# Side-chain replacements in a minibinder against LrpB

The target is the HTH-type transcriptional regulator LrpB from Paenibacillaceae.

Target sequence: MFSIDETDHKILQCLLEDATRSNKEIGLKVHLTGQAVGARIRKLEDWGIIEGRTLKWNPEKLGLTVHAMVTVFLKSQNAHGDLQMFASRDSRILEAHRVSGEGCYWLRVQVGSNEDLNAFLDDLLKYGNYKVSLSIGKIK

Starting binder sequence: SLSRKGRQLERAKEELQAAAPGMTVDEALDAVTEFQKMAKEELKLTAKDGLIVSVNIYDGKVSVIFDVPQSVYDKLDAMD

Computed backbone of the complex, before any changes:
């Protein structure tokens, strides 16, 4: 049975900080060969601890200067499936969650203008009411 | 009593709250954007200060909701 040790945690942290680090670079930090690091990374992937890799990007540089958090209050139980399908397909939505507490769904939306945001919110009205908070700054 | 900058914040908040019911969503979004610009540029407030302004649509009606922590007013008082 495979278990996760402290070195596996350190390797994962190195990749979380910068996924472009080579196995050799990581090996220097954790006192392993690049080959040993590679084997441990493959095990982390096989166990599903590492699900994949992506990149950070700056949407504002591409003209997407409006970042909004939208809480959706569904108007009926029948709207759940339709909203979930809408959210899964719409490229303006970067994240979507079914939430407890306030509202039914929470959406993270990135668009190019307040006019574009309003167009998105108009599309959302068929599912329910909403509350919009515009991002005023990223802390982390 | 509020400082000069605290009074500026309260006046801008009250004006926006009073105007919001007559606004379209477009108008409300633009007004909130301008309020946040004033807060940043004139009042030197940042995301860390925790001032929240939201546009709410309920039953076809537009409102603007503020959450202003006491620490914001304390910061503005200290700047005067």
């Amino acid at each position: 049975m495979f278990s996760i040790d402290e070195t596996d945690h350190k390797i994962l942290q190195c990749l979380l900080e910068d996924a472009t680090r080579s196995n050799k670079e990581i090996g220097l930090k954790v006192h392993l060969t690049g080959q040993a690091v590679g084997a441990r990374i493959r095990k982390l992937e096989d166990w599903g601890i590492i699900e994949g890799r992506t990149l950070k990007w700056n949407p504002e540089k591409l003209g997407l200067t409006v970042h909004a958090m939208v809480t959706v209050f569904l108007k009926s139980q029948n709207a759940h499936g339709d909203l979930q399908m809408f959210a899964s397909r719409d490229s303006r939505i970067l994240e979507a969650h079914r939430v407890s507490g306030e509202g039914c769904y929470w959406l993270r939306v990135q668009v190019g203008s307040n006019e574009d945001l309003n167009a998105f919110l108009d599309d959302l009205l068929k599912y329910g009411n909403y509350k919009v908070s515009l991002s005023i700054g990223k802390i982390k | 009593s509020l400082s000069r900058k605290g009074r500026q914040l309260e006046r801008a908040k009250e004006e926006l709250q009073a105007a919001a019911p007559g606004m379209t969503v477009d108008e409300a979004l633009d007004a909130v954007t301008e309020f946040q610009k004033m807060a940043k540029e004139e009042l030197k407030l940042t995301a860390k200060d925790g001032l929240i302004v939201s546009v709410n649509i309920y039953d076809g009606k537009v409102s603007v909701i503020f959450d202003v922590p006491q620490s914001v007013y304390d910061k503005l008082d200290a700047m005067d």

Every structure and every shift in binding described here is computed, and none has been measured.

## The binder's second helix and first strand

Round 1 applies Leu29Phe and Tyr58Gln to the starting design, our first template. Here's the takeaway: predicted binding deteriorates sharply. In the template, Leu29 on the binder's second helix rests against target Asn114, Leu117 and Asn118 and makes a backbone hydrogen bond to Asn114. Tyr58, on the binder's first strand, lies against target Asn129. The variant cannot be placed reliably on the target, so its contacts are unknown. A rigid phenyl ring may fit poorly where leucine sits, but either replacement could be responsible.

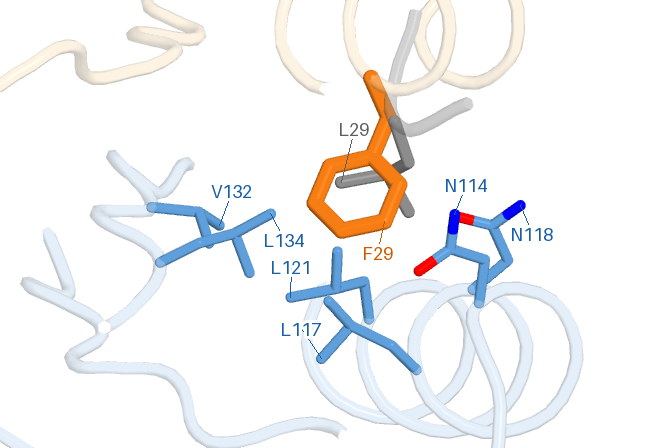
Leu29Phe near target Asn114, Leu117 and Asn118, with the old side chain in gray, the new one in orange and target residues in blue. These views use one predicted model apiece and draw its polar contacts as dashes; some don't hold up in repeat predictions, and the text doesn't count them.

In round 2, the predicted outcome of Asn56Gly with Asp59Glu is no real change in binding. Binder position 56 only grazes target Tyr130 and Lys131, as asparagine or as glycine. In the following loop, Glu59 keeps the backbone hydrogen bond to target Asn129, as suits a conservative replacement. Binder Ile65 gains contact with target Lys131 without evident benefit, and the template stays.

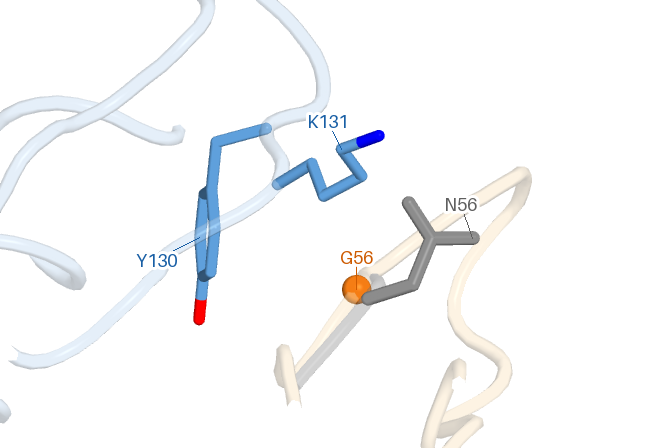
Asn56Gly beside target Tyr130 and Lys131.

Round 3 pairs Asn56Val with Ile57Asn. The way I read the prediction, this is a gain for binding. Val56 now leans on target Lys131. Asn57 keeps isoleucine's backbone pairing and packing with target Tyr130 and adds a hydrogen bond to it. Nearby, binder Val55 and Ile65 settle against target Val132 and Lys131 respectively, and binder Asp59 gains a hydrogen bond to target Asn129.

Valine favors strand geometry, and asparagine offers a polar group that isoleucine lacks, so together they may seat the strand more snugly. Their shares cannot be separated, and both pass into the new template.

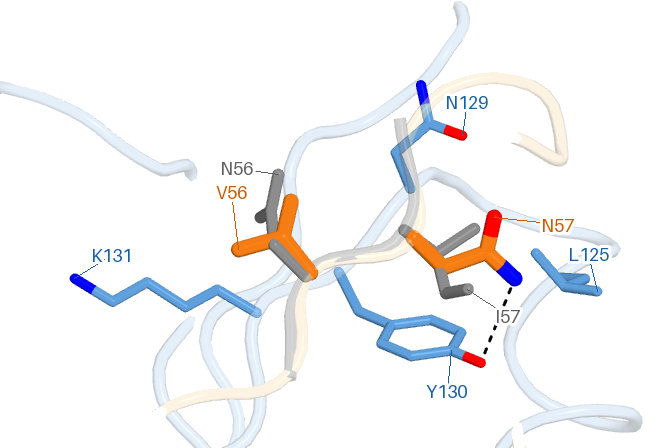
Asn56Val and Ile57Asn with target Asn129, Tyr130 and Lys131.

When Val56Tyr and Asn57Ile are applied in round 4, binding is expected to weaken. Tyr56 still meets target Lys131 and also reaches target Phe73. Ile57 retains the backbone pairing with target Tyr130 but gives up the extra hydrogen bond, and the contacts just gained by binder Val55, Asp59 and Ile65 disappear. The longer reach of an aromatic ring apparently does not make up for a looser strand. The template keeps Val56 and Asn57.

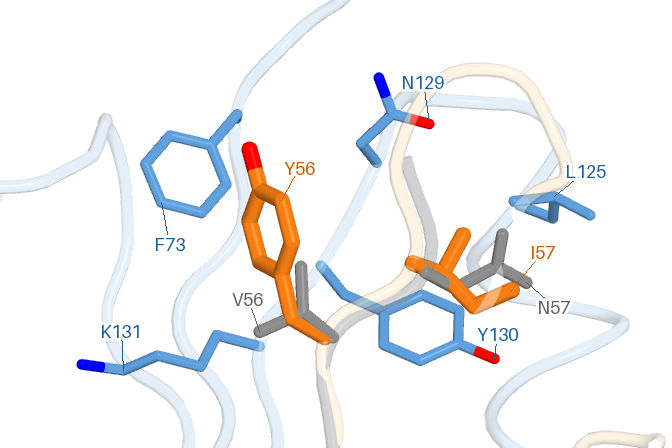
Val56Tyr and Asn57Ile with target Phe73, Tyr130 and Lys131.

Round 5 gives the binder Gln36Tyr and Val55Asn, and this variant falls far below the template in predicted binding. Gln36, further along the binder's second helix, normally touches Ile136 in a target loop, while binder Val55 pairs its backbone with target Val132 and packs against it. No dependable complex emerges for the variant. Asparagine is polar and a poorer strand former than valine, which could matter beside Val132, though the bulky tyrosine may also contribute.

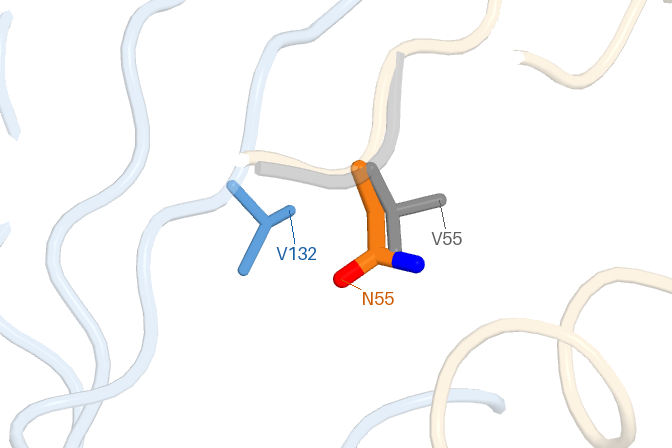
Val55Asn next to target Val132.

Round 6 sets Gln36Lys and Val56Asp against the template, and their predicted standing is far lower. The original side chains lie against target Ile136 and Lys131 respectively, and with both made charged, the binding arrangement becomes uncertain. Aspartate near a lysine might look attractive, but it favors strands much less than valine and offers little nonpolar surface. Lys36 could also be at fault, and neither replacement is kept.

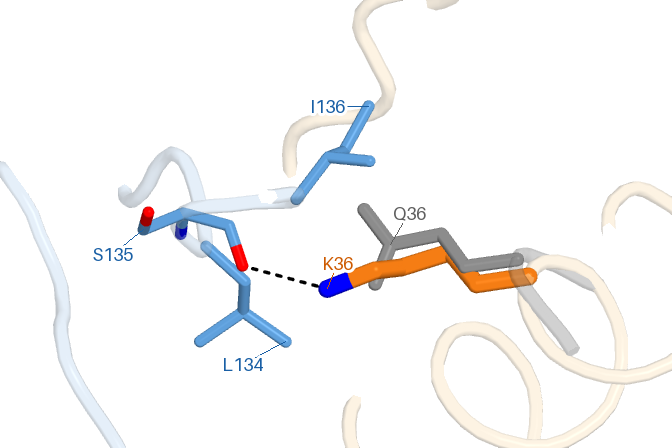
Gln36Lys near target Leu134, Ser135 and Ile136.

## Where the target's helix and strand meet the binder

Round 7 introduces Val25Asn and Leu29Arg, and the takeaway is a steep drop in predicted binding. Both template residues face the target helix, with binder Val25 touching target Asn118 and binder Leu29 spanning target Asn114, Leu117 and Asn118. The variant has no trustworthy docked structure. Putting a long, charged arginine where leucine packs is plausibly costly, although its effect is not isolated here.

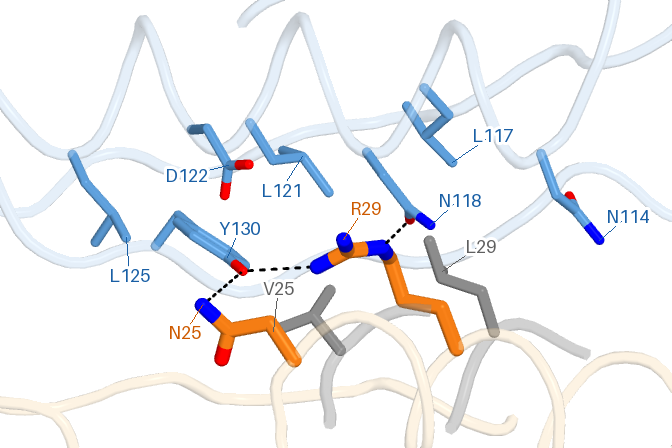
Val25Asn and Leu29Arg facing target Asn114, Leu117, Asn118 and Leu121.

The computed outcome of round 8, Val25Ala with Asn57Leu, is a large loss of binding. The small Ala25 only brushes target Asn118 and Tyr130. Leu57 keeps the backbone pairing with target Tyr130 and reaches target Leu125, but cannot supply asparagine's extra hydrogen bond. Binder Leu29, though unchanged, loses its hold on target Asn114 and Asn118. A new hydrophobic contact seems to count for little when neighboring contacts loosen, and the template is retained.

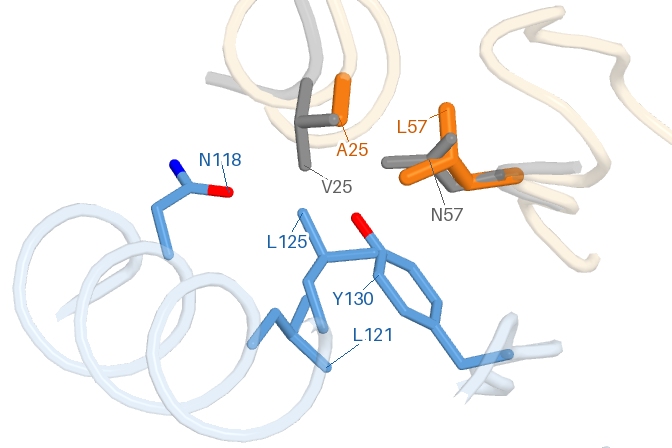
Val25Ala and Asn57Leu with target Asn118, Leu125 and Tyr130.

Round 9 tries Val53Gln and Ser54Val, which I read as a heavy loss for predicted binding. Binder position 53 hardly meets the target with either side chain. Ser54, however, lies against target Lys131 and hydrogen bonds to target Ser133, whereas Val54 has no hydroxyl and merely skims the target strand. Binder Val55 and Ile65 also lose their packing. The contacts point toward position 54 without proving it responsible, and the pair is dropped.

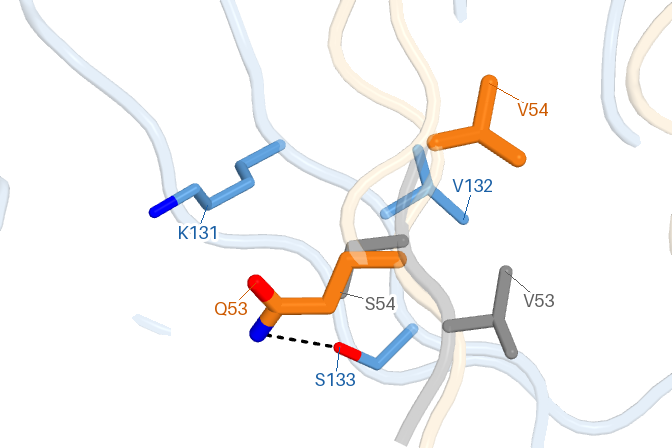
Val53Gln and Ser54Val along target Lys131, Val132 and Ser133.

When round 10 applies Asp26Asn and Leu29Gln, modelled binding weakens greatly. In the template, binder Asp26 touches and hydrogen bonds to target Asn118, next to the patch that binder Leu29 covers. The variant's position on the target is too uncertain to interpret. Glutamine is close to leucine in size, so its polarity may be the difficulty, with an unknown contribution from Asn26.

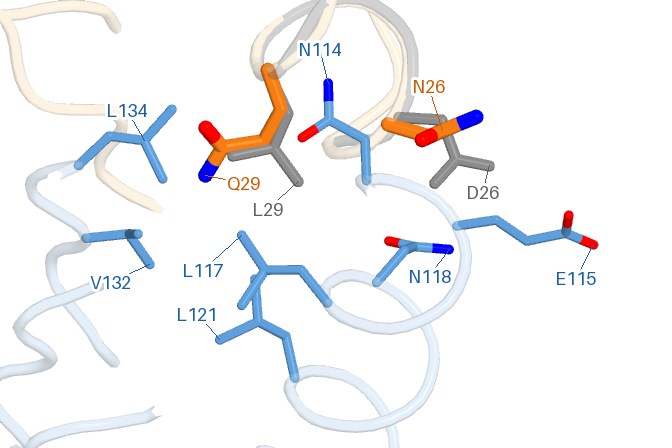
Asp26Asn and Leu29Gln near target Asn114, Glu115, Leu117 and Asn118.

In round 11 the binder carries Leu29Asn and Ile52Arg, and it is predicted to underperform the template by a wide margin. Ile52, on the binder's first strand, has only glancing contact with target Ser133, so Leu29 has more packing to lose. Again no reliable complex is available. A short, polar asparagine probably covers target Leu117 poorly, although arginine might separately disturb the binder's strand.

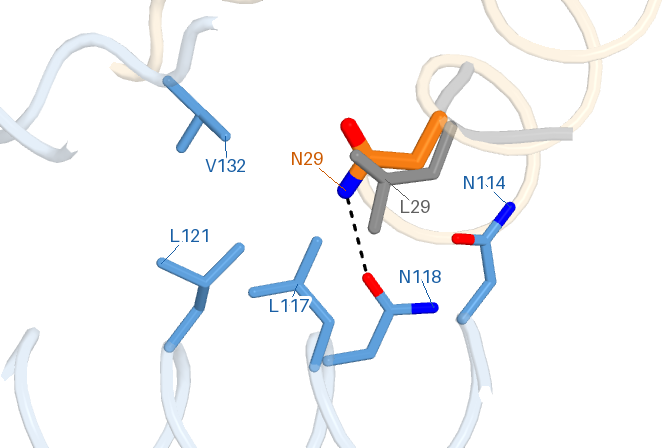
Leu29Asn among target Asn114, Leu117, Asn118 and Leu121.

Round 12 tests Val56Tyr with Asn57Thr, and the pair ranks below the template in predicted binding. Tyr56 again contacts target Phe73 and Lys131. Thr57 preserves the pairing and packing with target Tyr130 and adds a hydrogen bond to that residue's backbone. Yet binder Val55 stops packing against target Val132, and target Asn129 loses both its contact with binder Tyr58 and the added bond from binder Asp59. A polar residue at 57 is thus not sufficient, at least alongside Tyr56.

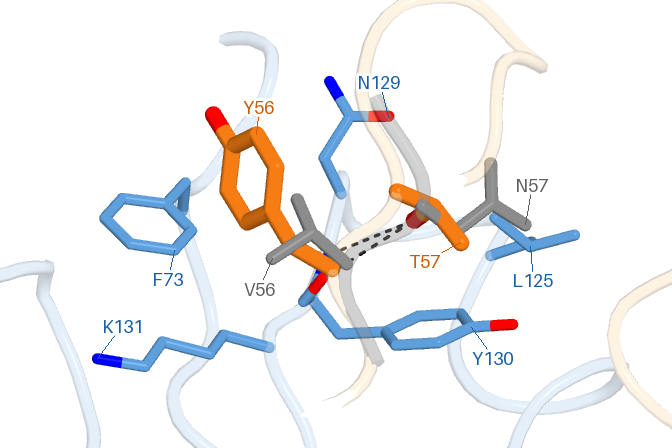
Val56Tyr and Asn57Thr with target Phe73, Asn129, Tyr130 and Lys131.

For Leu29Phe with Val55Leu, in round 13, the takeaway is that computed binding deteriorates severely. Both replacements stay hydrophobic but add bulk, one where the template meets target Leu117 and the other where it meets target Val132. With no credible bound structure, crowding is only an inference. Still, hydrophobic character alone does not seem to satisfy this pair of positions, and the template remains the design from round 3.

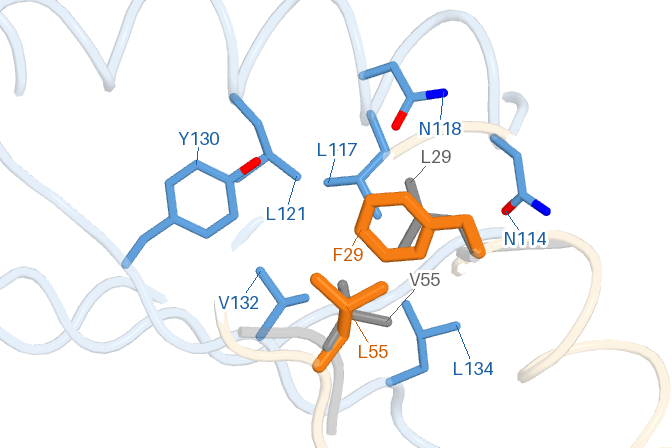
Leu29Phe and Val55Leu with target Leu117, Leu121, Tyr130 and Val132.

## Along the second helix and the loop that follows

In round 14, the predicted outcome of Asp26Leu with Asp30Asn is a large gain in binding. Leu26 gives up aspartate's hydrogen bond to target Asn118 and spreads across target Asn114, Glu115 and Asn118. Asn30 hydrogen bonds to target Asn114 just as Asp30 does, while binder Val25 loses its packing against target Asn118.

Broader packing may explain the gain, as may the removal of negative charges near the target's acidic Glu115. Neither replacement is tested alone, and both enter the template.

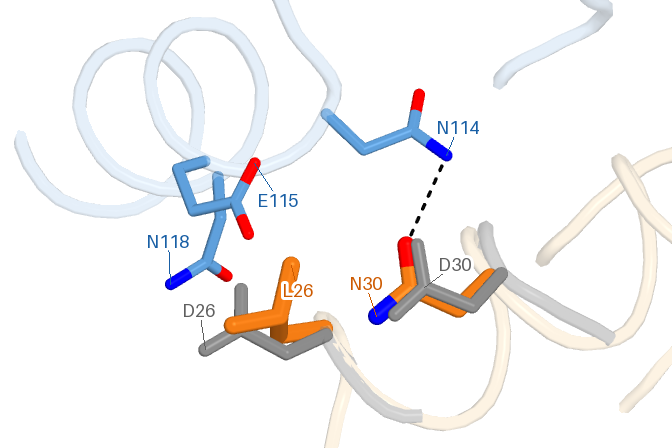
Asp26Leu and Asp30Asn facing target Asn114, Glu115 and Asn118.

Round 15 brings Thr46Asp and Met79Gln, and as I see it, the pair is a non-event for predicted binding. Binder loop position 46 only grazes target Ile136 before and after, and position 79, on the binder's third helix, has no lasting contact with the target in either form. Both probably lie too far toward the margins to matter much, and neither replacement is carried forward.

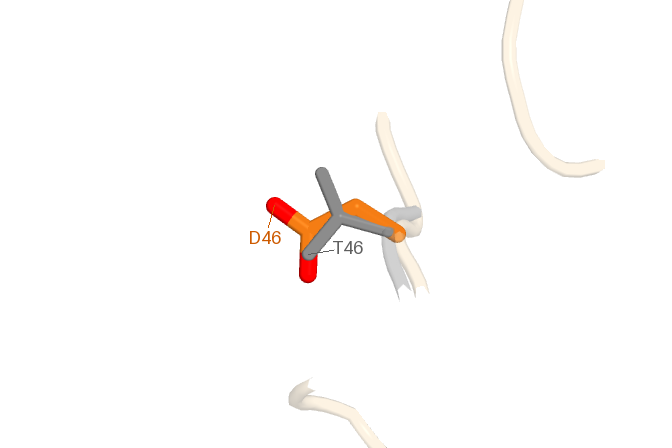
Thr46Asp, with no target residue close enough to be drawn.

When Leu26Ser and Gln36Thr are applied in round 16, the hold on the target is expected to weaken. Ser26 touches target Asn118 but no longer reaches target Asn114 or Glu115, and the return of binder Val25 to Asn118 does not appear to compensate. Thr36 maintains contact with target Ile136. Since serine is also uncharged, the result suggests that leucine's packing matters beyond charge removal, though Thr36 may share the blame.

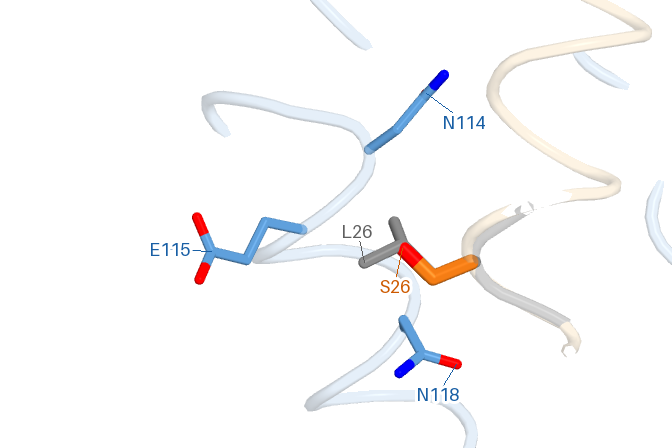
Leu26Ser beside target Asn114, Glu115 and Asn118.

## The whole interface

The best design is the template from round 14, carrying Asp26Leu, Asp30Asn, Asn56Val and Ile57Asn. Its predicted binding is far better than that of the start, and its interface is modelled with confidence.

Final binder sequence: SLSRKGRQLERAKEELQAAAPGMTVLEALNAVTEFQKMAKEELKLTAKDGLIVSVVNYDGKVSVIFDVPQSVYDKLDAMD

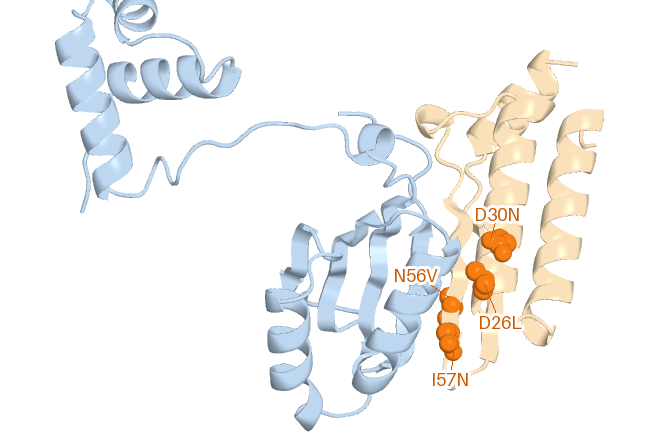
The final complex, with the target in pale blue, the binder in pale orange and the side chains that differ from the start as orange spheres.

Against the target helix, the predictions favor leucine at binder positions 26 and 29, together covering target Asn114, Glu115, Leu117 and Asn118, with neutral, polar Asn30 and Thr33 on the binder bonding to Asn114. Every variant with an aromatic, charged or polar replacement for Leu29 fares far worse, although each carries a second change.

Along the target strand, they favor backbone pairing from binder positions 55 and 57 to target Val132 and Tyr130. The preferred binder side chains are a small hydroxyl at 54 for target Ser133, compact valines at 55 and 56, and asparagine at 57 for its added bond to Tyr130. Binder Tyr58 and Asp59 hold target Asn129, binder Ile65 meets target Lys131, and binder Gln36 and Ala47 cover the target loop around Ile136.

The predictions argue against keeping aspartate at both 26 and 30, disturbing Leu29, Ser54 or Val55, and reaching for extra contacts with bulkier side chains at the expense of the fit between the strands.